# Changes to an antibody Fv against a Gynuella sunshinyii sulfate permease and related transporter

Target, an MFS superfamily protein or possibly one domain of it: MGNTFNVPCPEMMGINNVDEIKNLLTEAIDSHSDIALQLASVNKIDTTAVQLLIALKQKLESQNNRLILSEPSEQVLKVVKLLGVNTLLGLVD

Starting Fv, numbered sequentially along each chain: VH: QVQLQQPGTELVNPGASLKMSCKTSGYTFTNYFMHWVKQTPGQGLEWIGAIYPGTGDTSYSQKFKGKATLTTDTSSSTAYMQLSSLTSEDSAVYYCARSYRYGMDYWGQGTSVTVSS VL: QIVLTQSPSSLAVSVGEKVTLSCKSSQSLLIKAVKLNLLAWYQQKSGRSPKLLLHWASKRESGVPDRFTGSGSGTDFTLTISSVKAEDLAVYYCQQSIFDPWTFGGGTKLEIK

Folding the sequences together gives this model.
Amino acid sequence: MGNTFNVPCPEMMGINNVDEIKNLLTEAIDSHSDIALQLASVNKIDTTAVQLLIALKQKLESQNNRLILSEPSEQVLKVVKLLGVNTLLGLVD
Amino acid sequence: QVQLQQPGTELVNPGASLKMSCKTSGYTFTNYFMHWVKQTPGQGLEWIGAIYPGTGDTSYSQKFKGKATLTTDTSSSTAYMQLSSLTSEDSAVYYCARSYRYGMDYWGQGTSVTVSS
Amino acid sequence: QIVLTQSPSSLAVSVGEKVTLSCKSSQSLLIKAVKLNLLAWYQQKSGRSPKLLLHWASKRESGVPDRFTGSGSGTDFTLTISSVKAEDLAVYYCQQSIFDPWTFGGGTKLEIK
């Protein structure tokens, strides 16, 4: 099967667009697939967005699906390292 | 100066296995999917599968499950594809390619595999 | 799996002519939440690796001339070359990446008269 659903993230990921992020995550969860999120375009990310990504990971795992985060921008790497969750999210430098 | 280097030519016997390499430089190997693509005259381009070196996660086209195995060596920034139980139908050019923004922006030059009869 | 159908299979045109290449998908390639279509276009010259021209249906890669434009959404996509040059002799492929397995169209061979 080709069950990985591939999803680009928006440029801003944070409290100011939490509804857009939630819609994206809902589309991902409703696919009932492994999810690959592309982070290349993300130029702003905050703690709220990182918490939502962790929640997505946990939800997908409860469905026996994987979350793969790919192509992290410099800003994404900076924030996840500062929060100490880069390894949890599979983002190593 | 992203580079993906593949061996140019492989001559192999039917029934054998072949492990081919894709050595990368100029980018963070672990943060991008590596893809493998088969090209034969008349059948165009076929996606074999992908591996995410940061986690080792793989995805395969159903046609190539059991035929192709994708691995990486992160210490040398090298991706590998092994083809098993080779037949003449496996004679083709095989590309490795990195993806960025869901497009394959850098490709190796391809490995031409010939399975002798 | 998602089938991409390219048309025409081949065509020959003179330098300076406008060319329109079609790619039709058996399923929508649109990610609704971000309104991006996961379709790429490649150019492959004889004896060479494919070269990425466009990602997300319409976004030109660095160094790709302005004469190459992509359009379309959902299931219907178009690559337009506004004024063909001799160097554009190639096979052009579309490719979807919304679901694994990634799939390619059959290609359109562009010849220069």

All structures and binding outcomes described here were computed, and none was measured.

## VH F33N + VL V34Y

With VH F33N + VL V34Y installed, the Fv was predicted to be a far inferior binder to the starting design. In CDR-H1, VH N33 exchanged the ring's packing against target A36, I68 and S70 for hydrogen bonds to S70 and E71, while VH N31 lost its backbone hydrogen bond to E71. In CDR-L1, VL Y34 left target P10 for P8, E20 and L24. Lost nonpolar packing or added bulk could have been responsible, and neither change was kept.

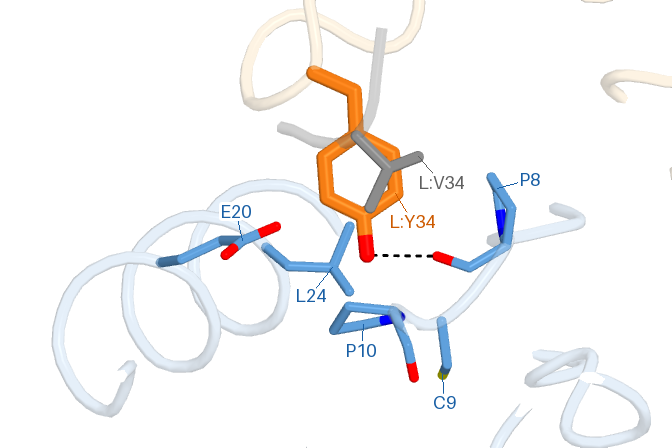
VL V34Y near target P8, P10, E20 and L24, with the old side chain in gray, the new one in orange and target residues in blue. Dashes in these pictures mark polar contacts in a single prediction; the text follows the consensus of the predictions, so the two can differ.

## VH N31S + VL I31F

Under VH N31S + VL I31F, predicted affinity went down, so the starting design was retained. VH S31 preserved the backbone hydrogen bond to target E71 but no longer reached P72. VL F31 extended beyond target F5 to V7, P8, L24 and E27, while VL L38 and I98 lost contacts with target N6. The larger ring may have disturbed its neighbors, although the two changes were not separated.

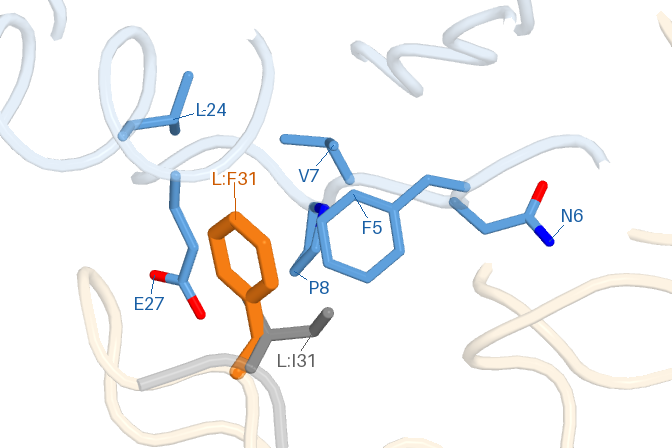
VL I31F with target F5, V7, P8, L24 and E27.

## VL P101R

Swapped into the starting design, VL P101R impaired modelled binding and was dropped. This CDR-L3 proline had made no steady target contact, and the arginine only grazed target N3. Across the interface, VH F33 lost contact with target A36, and VH D57 and T58 loosened their hold on R66. Proline restricts backbone motion, so it may have helped shape the loop and position the Fv.

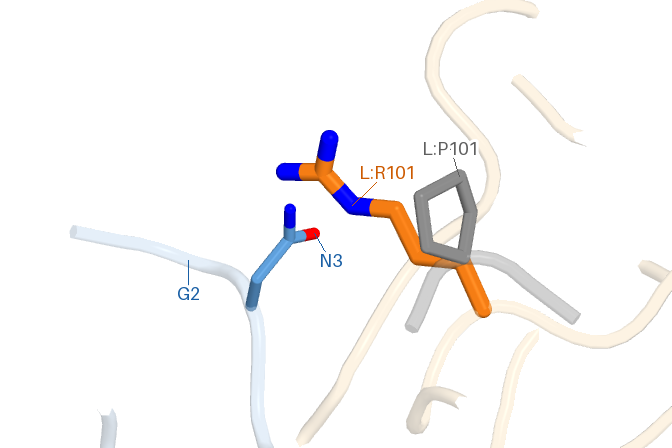
VL P101R beside target G2 and N3.

## VL I31V

The expectation for VL I31V was stronger binding, and this mutant became the best design so far. Valine, one carbon smaller than isoleucine, kept the contact with target F5 and added P8, which VL V34 now also reached. A compact branched side chain probably let CDR-L1 settle closer to this nonpolar stretch of strand, consistent with the poorer showing of the mutant containing phenylalanine here.

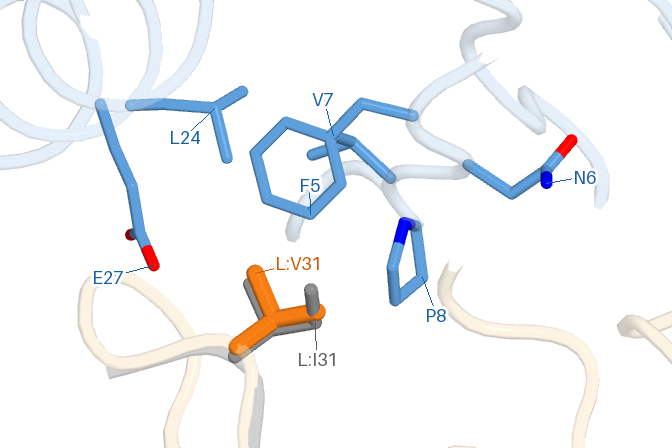
VL I31V with target F5, N6, V7 and P8.

## VH Y102P

VH Y102P had essentially no effect on computed binding and was not adopted. The CDR-H3 tyrosine had rested against target N6, V7, P8 and Q38 and hydrogen-bonded to the backbone of V7, A36 and Q38. Proline retained only a contact with Q38, and VL W56 lost target P8. The contacts did not explain why so much could be given up at no apparent cost.

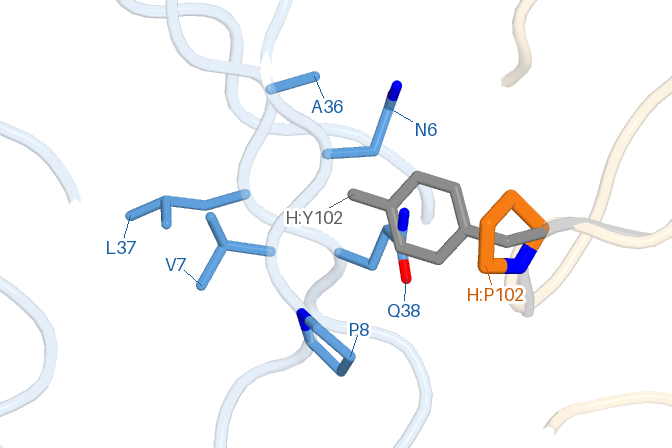
VH Y102P with target N6, V7, P8, A36 and Q38.

## VH Y100F

With VH Y100F installed, the Fv was predicted to be about equivalent to the best design so far, which stayed in place. Both rings lay against target A40 and E71 from CDR-H3. The tyrosine hydroxyl had made no hydrogen bond to the target, which probably made it dispensable.

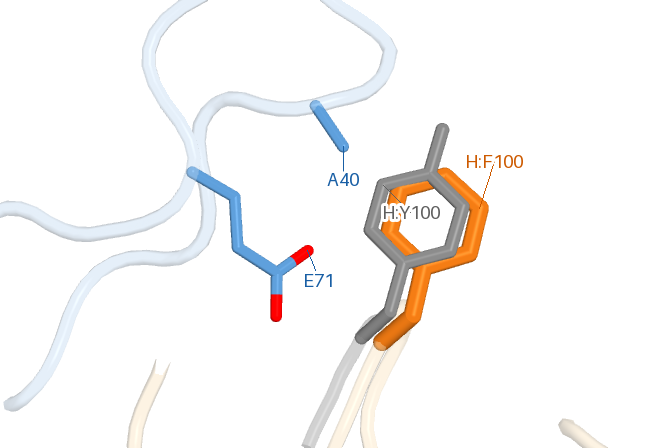
VH Y100F beside target A40 and E71.

## VL W56I + VL F99I

Under VL W56I + VL F99I, modelled affinity fell sharply, and the pair was discarded. In CDR-L2, VL I56 lost the tryptophan's contact with target P8, and in CDR-L3, VL I99 touched target N3 instead of F5. VH T58, R101 and Y102 also lost contacts. Flat rings stack well against proline and phenylalanine, and isoleucine may have been a poor substitute at either position or both.

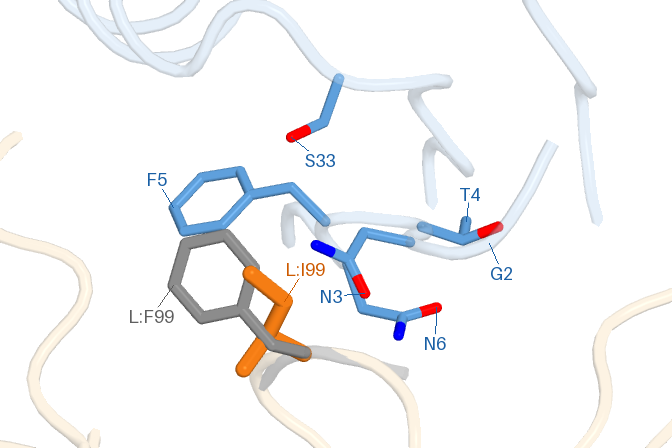
VL F99I with target N3, T4, F5 and N6.

## VH T55S + VL V34F

Introduced into the best design so far, VH T55S + VL V34F severely impaired predicted binding and was not kept. VH S55 gave up a marginal CDR-H2 contact with target G90. VL F34 moved from target P8 to V7, P10 and L24, while VL V31 lost P8 and VH Y102 lost its hydrogen bond to target Q38. As with the earlier tyrosine, a ring at VL 34 may have crowded the loop, but neither was tested alone.

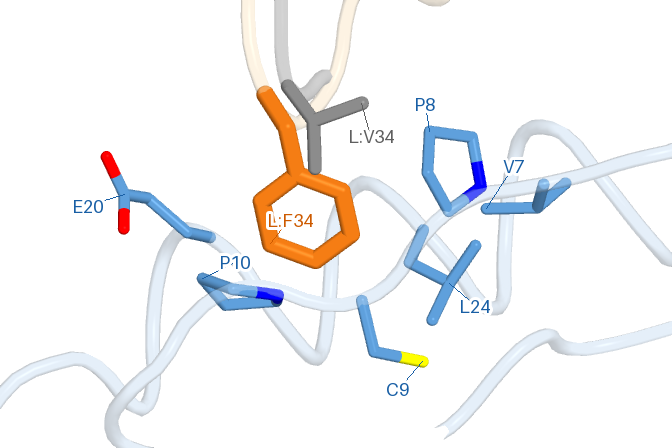
VL V34F with target V7, P8, P10 and L24.

## VH Y52W + VH Y100A

VH Y52W + VH Y100A was expected to weaken binding and was set aside. In CDR-H2, VH W52 lay along target I68, L69 and S70 but lacked the tyrosine's hydrogen bond to the L69 backbone, and nearby VH D57 and T58 lost contacts with that strand. VH A100 no longer reached target A40 and scarcely met E71. Either the missing hydroxyl at VH 52 or the missing ring at VH 100 could have contributed.

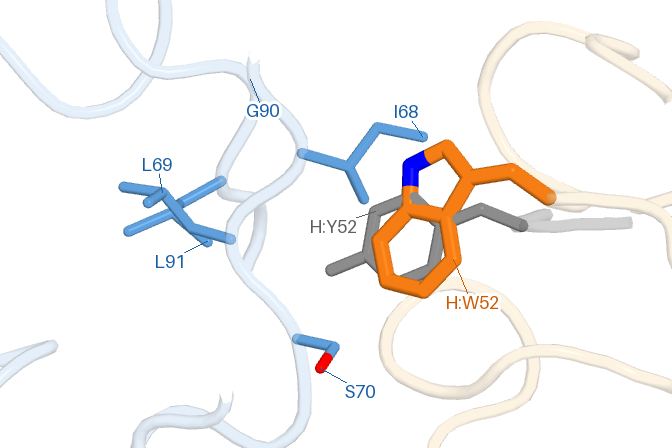
VH Y52W with target I68, L69 and S70.

## VL L38W

VL L38W was computed to be highly unfavorable for binding and was rejected. The CDR-L1 leucine had sat against target N6 and P8. The mutant could not be placed reliably on the target, so its contacts could not be interpreted. Tryptophan may simply have been too large for this space.

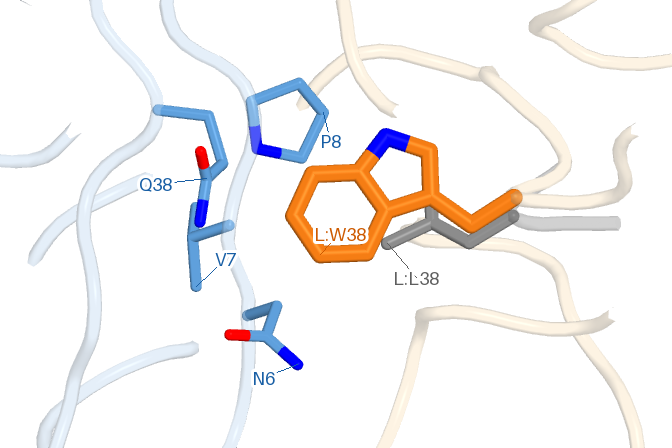
VL L38W with target N6, V7, P8 and Q38.

## VH Y32F + VH R101K

With VH Y32F + VH R101K installed, the Fv was predicted to be a superior binder and became the best design so far, carrying VL I31V as well. VH F32 lay against target E71 as the tyrosine had. VH K101 kept the arginine's contact with target Q38 and its backbone hydrogen bond to E71, and added A40. The slimmer lysine may have fitted better, but the small difference in contacts could not assign the gain to either change.

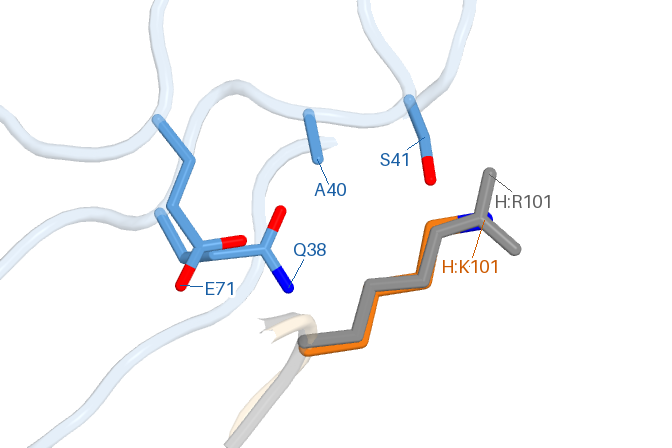
VH R101K with target Q38, A40 and E71.

## VH N31Y + VL D100N

Under VH N31Y + VL D100N, predicted affinity went up, and both changes joined the best design so far. VH Y31 preserved the contacts with target E71 and P72 and extended to L77, L91, V92 and D93, while VH T30 gained a hydrogen bond to the V92 backbone. In CDR-L3, VL N100 kept the hydrogen bonds to target T4 and N6 but lost the one to N3. Covering a largely nonpolar patch with tyrosine was a plausible source of the gain, although removing the aspartate's charge may also have helped.

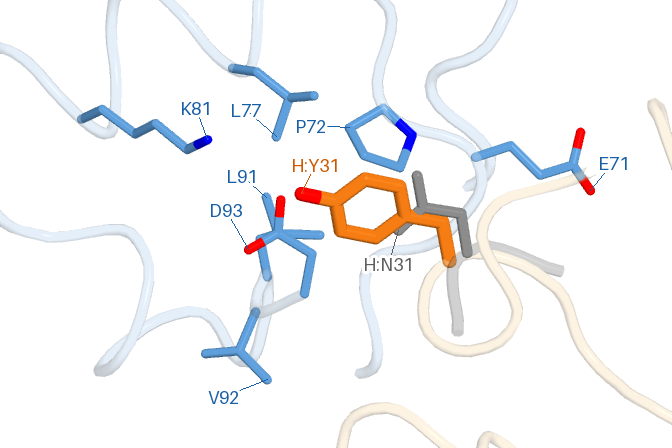
VH N31Y with target E71, P72, L77, L91, V92 and D93.

## VH Y52N + VL L38T

Swapped into the best design so far, VH Y52N + VL L38T reduced modelled binding and was not retained. VH N52 still touched target I68 but lost S70 and the hydrogen bond to L69, and VH T58 lost its bond to target R66. VL T38 kept target P8 but not N6. Like tryptophan, asparagine failed to reproduce the hydrogen bond of VH Y52, which suggested a role for it, though the VL change could have shared the cost.

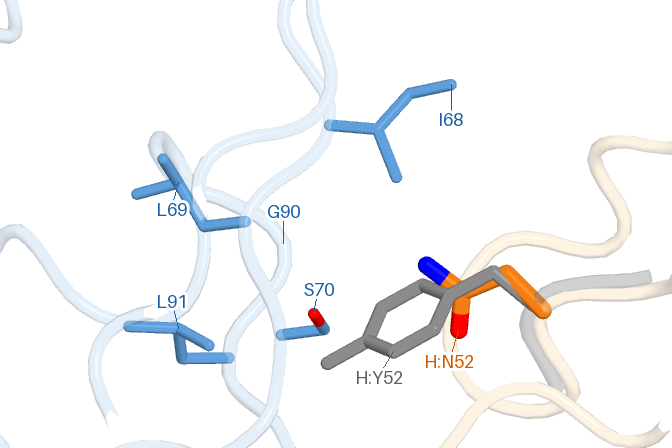
VH Y52N with target I68, L69 and S70.

## VL L30V + VL L38N

The expectation for VL L30V + VL L38N was roughly unchanged binding, and the pair was not adopted. In CDR-L1, VL V30 only brushed target E27, as leucine had. VL N38 replaced packing against target N6 and P8 with a hydrogen bond to the N6 backbone. Asparagine is close to leucine in size, and this bond may have offset the lost packing, a compensation not seen with threonine.

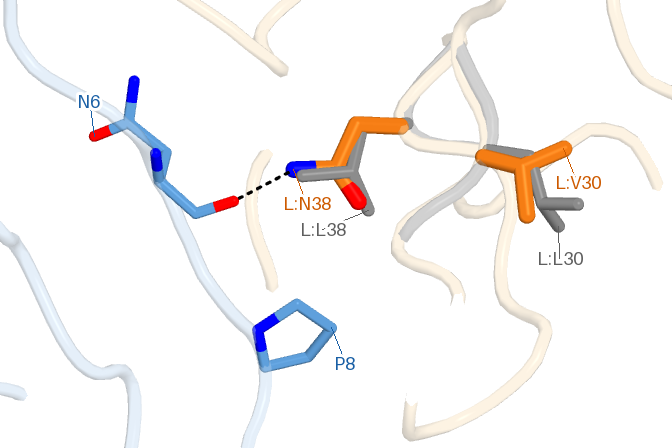
VL L38N, from the mutant also carrying VL L30V, with target N6 and P8.

## VL W102Y

VL W102Y had no appreciable effect on computed binding and was not carried forward. Both aromatic residues made only glancing contact with target N6 from CDR-L3, which probably explained the tolerance. VH Y100 lost its contact with target E71 without evident penalty.

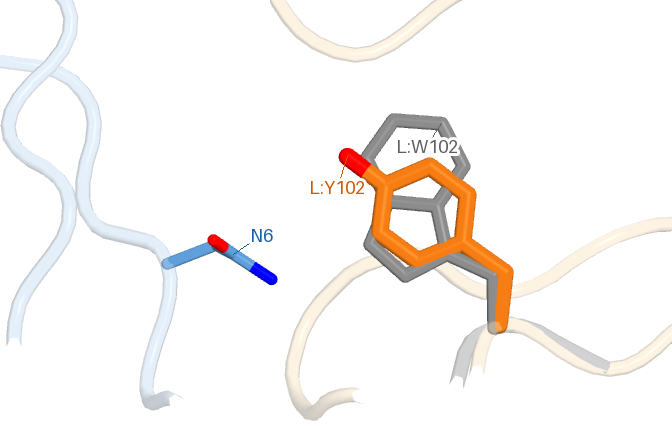
VL W102Y beside target N6.

## VH Y100W

With VH Y100W installed, the Fv was predicted to be an equivalent binder, and tyrosine was retained. The larger ring met the same target residues, A40 and E71, and reached no others. Together with the phenylalanine mutant, this suggested room for any of these aromatic side chains.

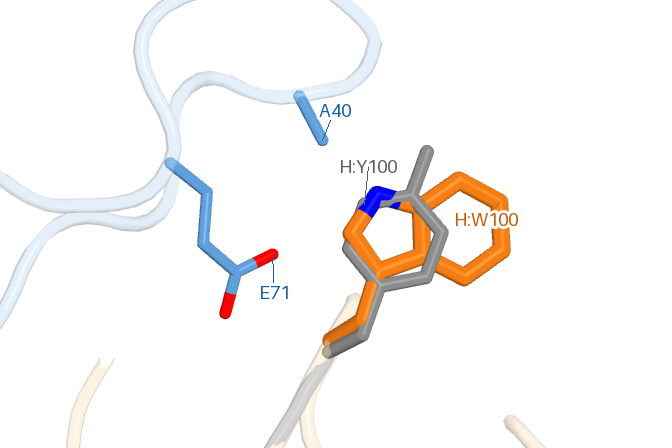
VH Y100W beside target A40 and E71.

## The final design and what the predictions favored

The best design overall carried VH N31Y + VH Y32F + VH R101K + VL I31V + VL D100N. It was predicted to bind far better than the starting design, with a confidently modelled interface.

Final Fv: VH: QVQLQQPGTELVNPGASLKMSCKTSGYTFTYFFMHWVKQTPGQGLEWIGAIYPGTGDTSYSQKFKGKATLTTDTSSSTAYMQLSSLTSEDSAVYYCARSYKYGMDYWGQGTSVTVSS VL: QIVLTQSPSSLAVSVGEKVTLSCKSSQSLLVKAVKLNLLAWYQQKSGRSPKLLLHWASKRESGVPDRFTGSGSGTDFTLTISSVKAEDLAVYYCQQSIFNPWTFGGGTKLEIK

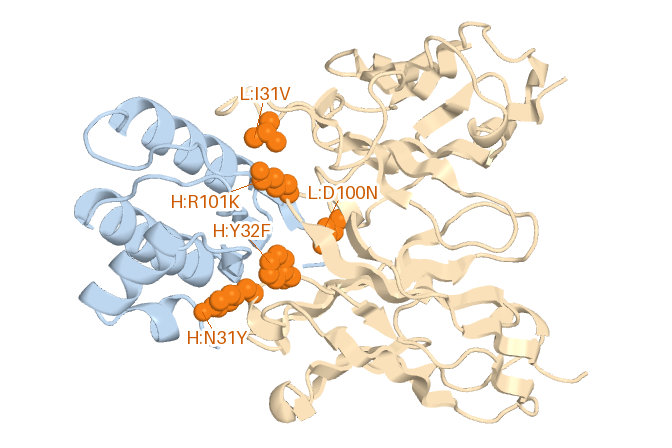
The whole final complex, with the target in pale blue, the Fv in pale orange and side chains that differ from the start as orange spheres.

Along the target strand from T4 to P8, the predictions favored compact side chains in CDR-L1: valine at VL 31 and 34, and leucine or a hydrogen-bonding asparagine at VL 38. The better designs also kept rings at VL 56 and 99, proline at VL 101 and hydrogen bonds from CDR-L3 to target T4 and N6. The backbone of VL K32 and A33 bonded to E27 on the target helix.

On the VH side, the predictions favored aromatic coverage, with F33 and Y52 over target I68 and S70, and Y31 reaching target L77, L91 and V92. Polar anchors came from the VH Y52 hydroxyl at the target L69 backbone and from VH D57 and T58 at target R66. VH F32 and K101 were favored as a pair near target E71. VH 100 accepted different rings, and VH 102 tolerated even proline.

The clearest changes to avoid were VL L38W and VL P101R, each unfavorable alone. Rings at VL 31 or 34, and replacement of VH F33, VH Y52, VL W56 or VL F99, were disfavored less certainly because each came with a second change. Reaching more target residues did not by itself improve predicted binding, and added bulk appeared most useful at VH 31, where neighboring contacts survived it.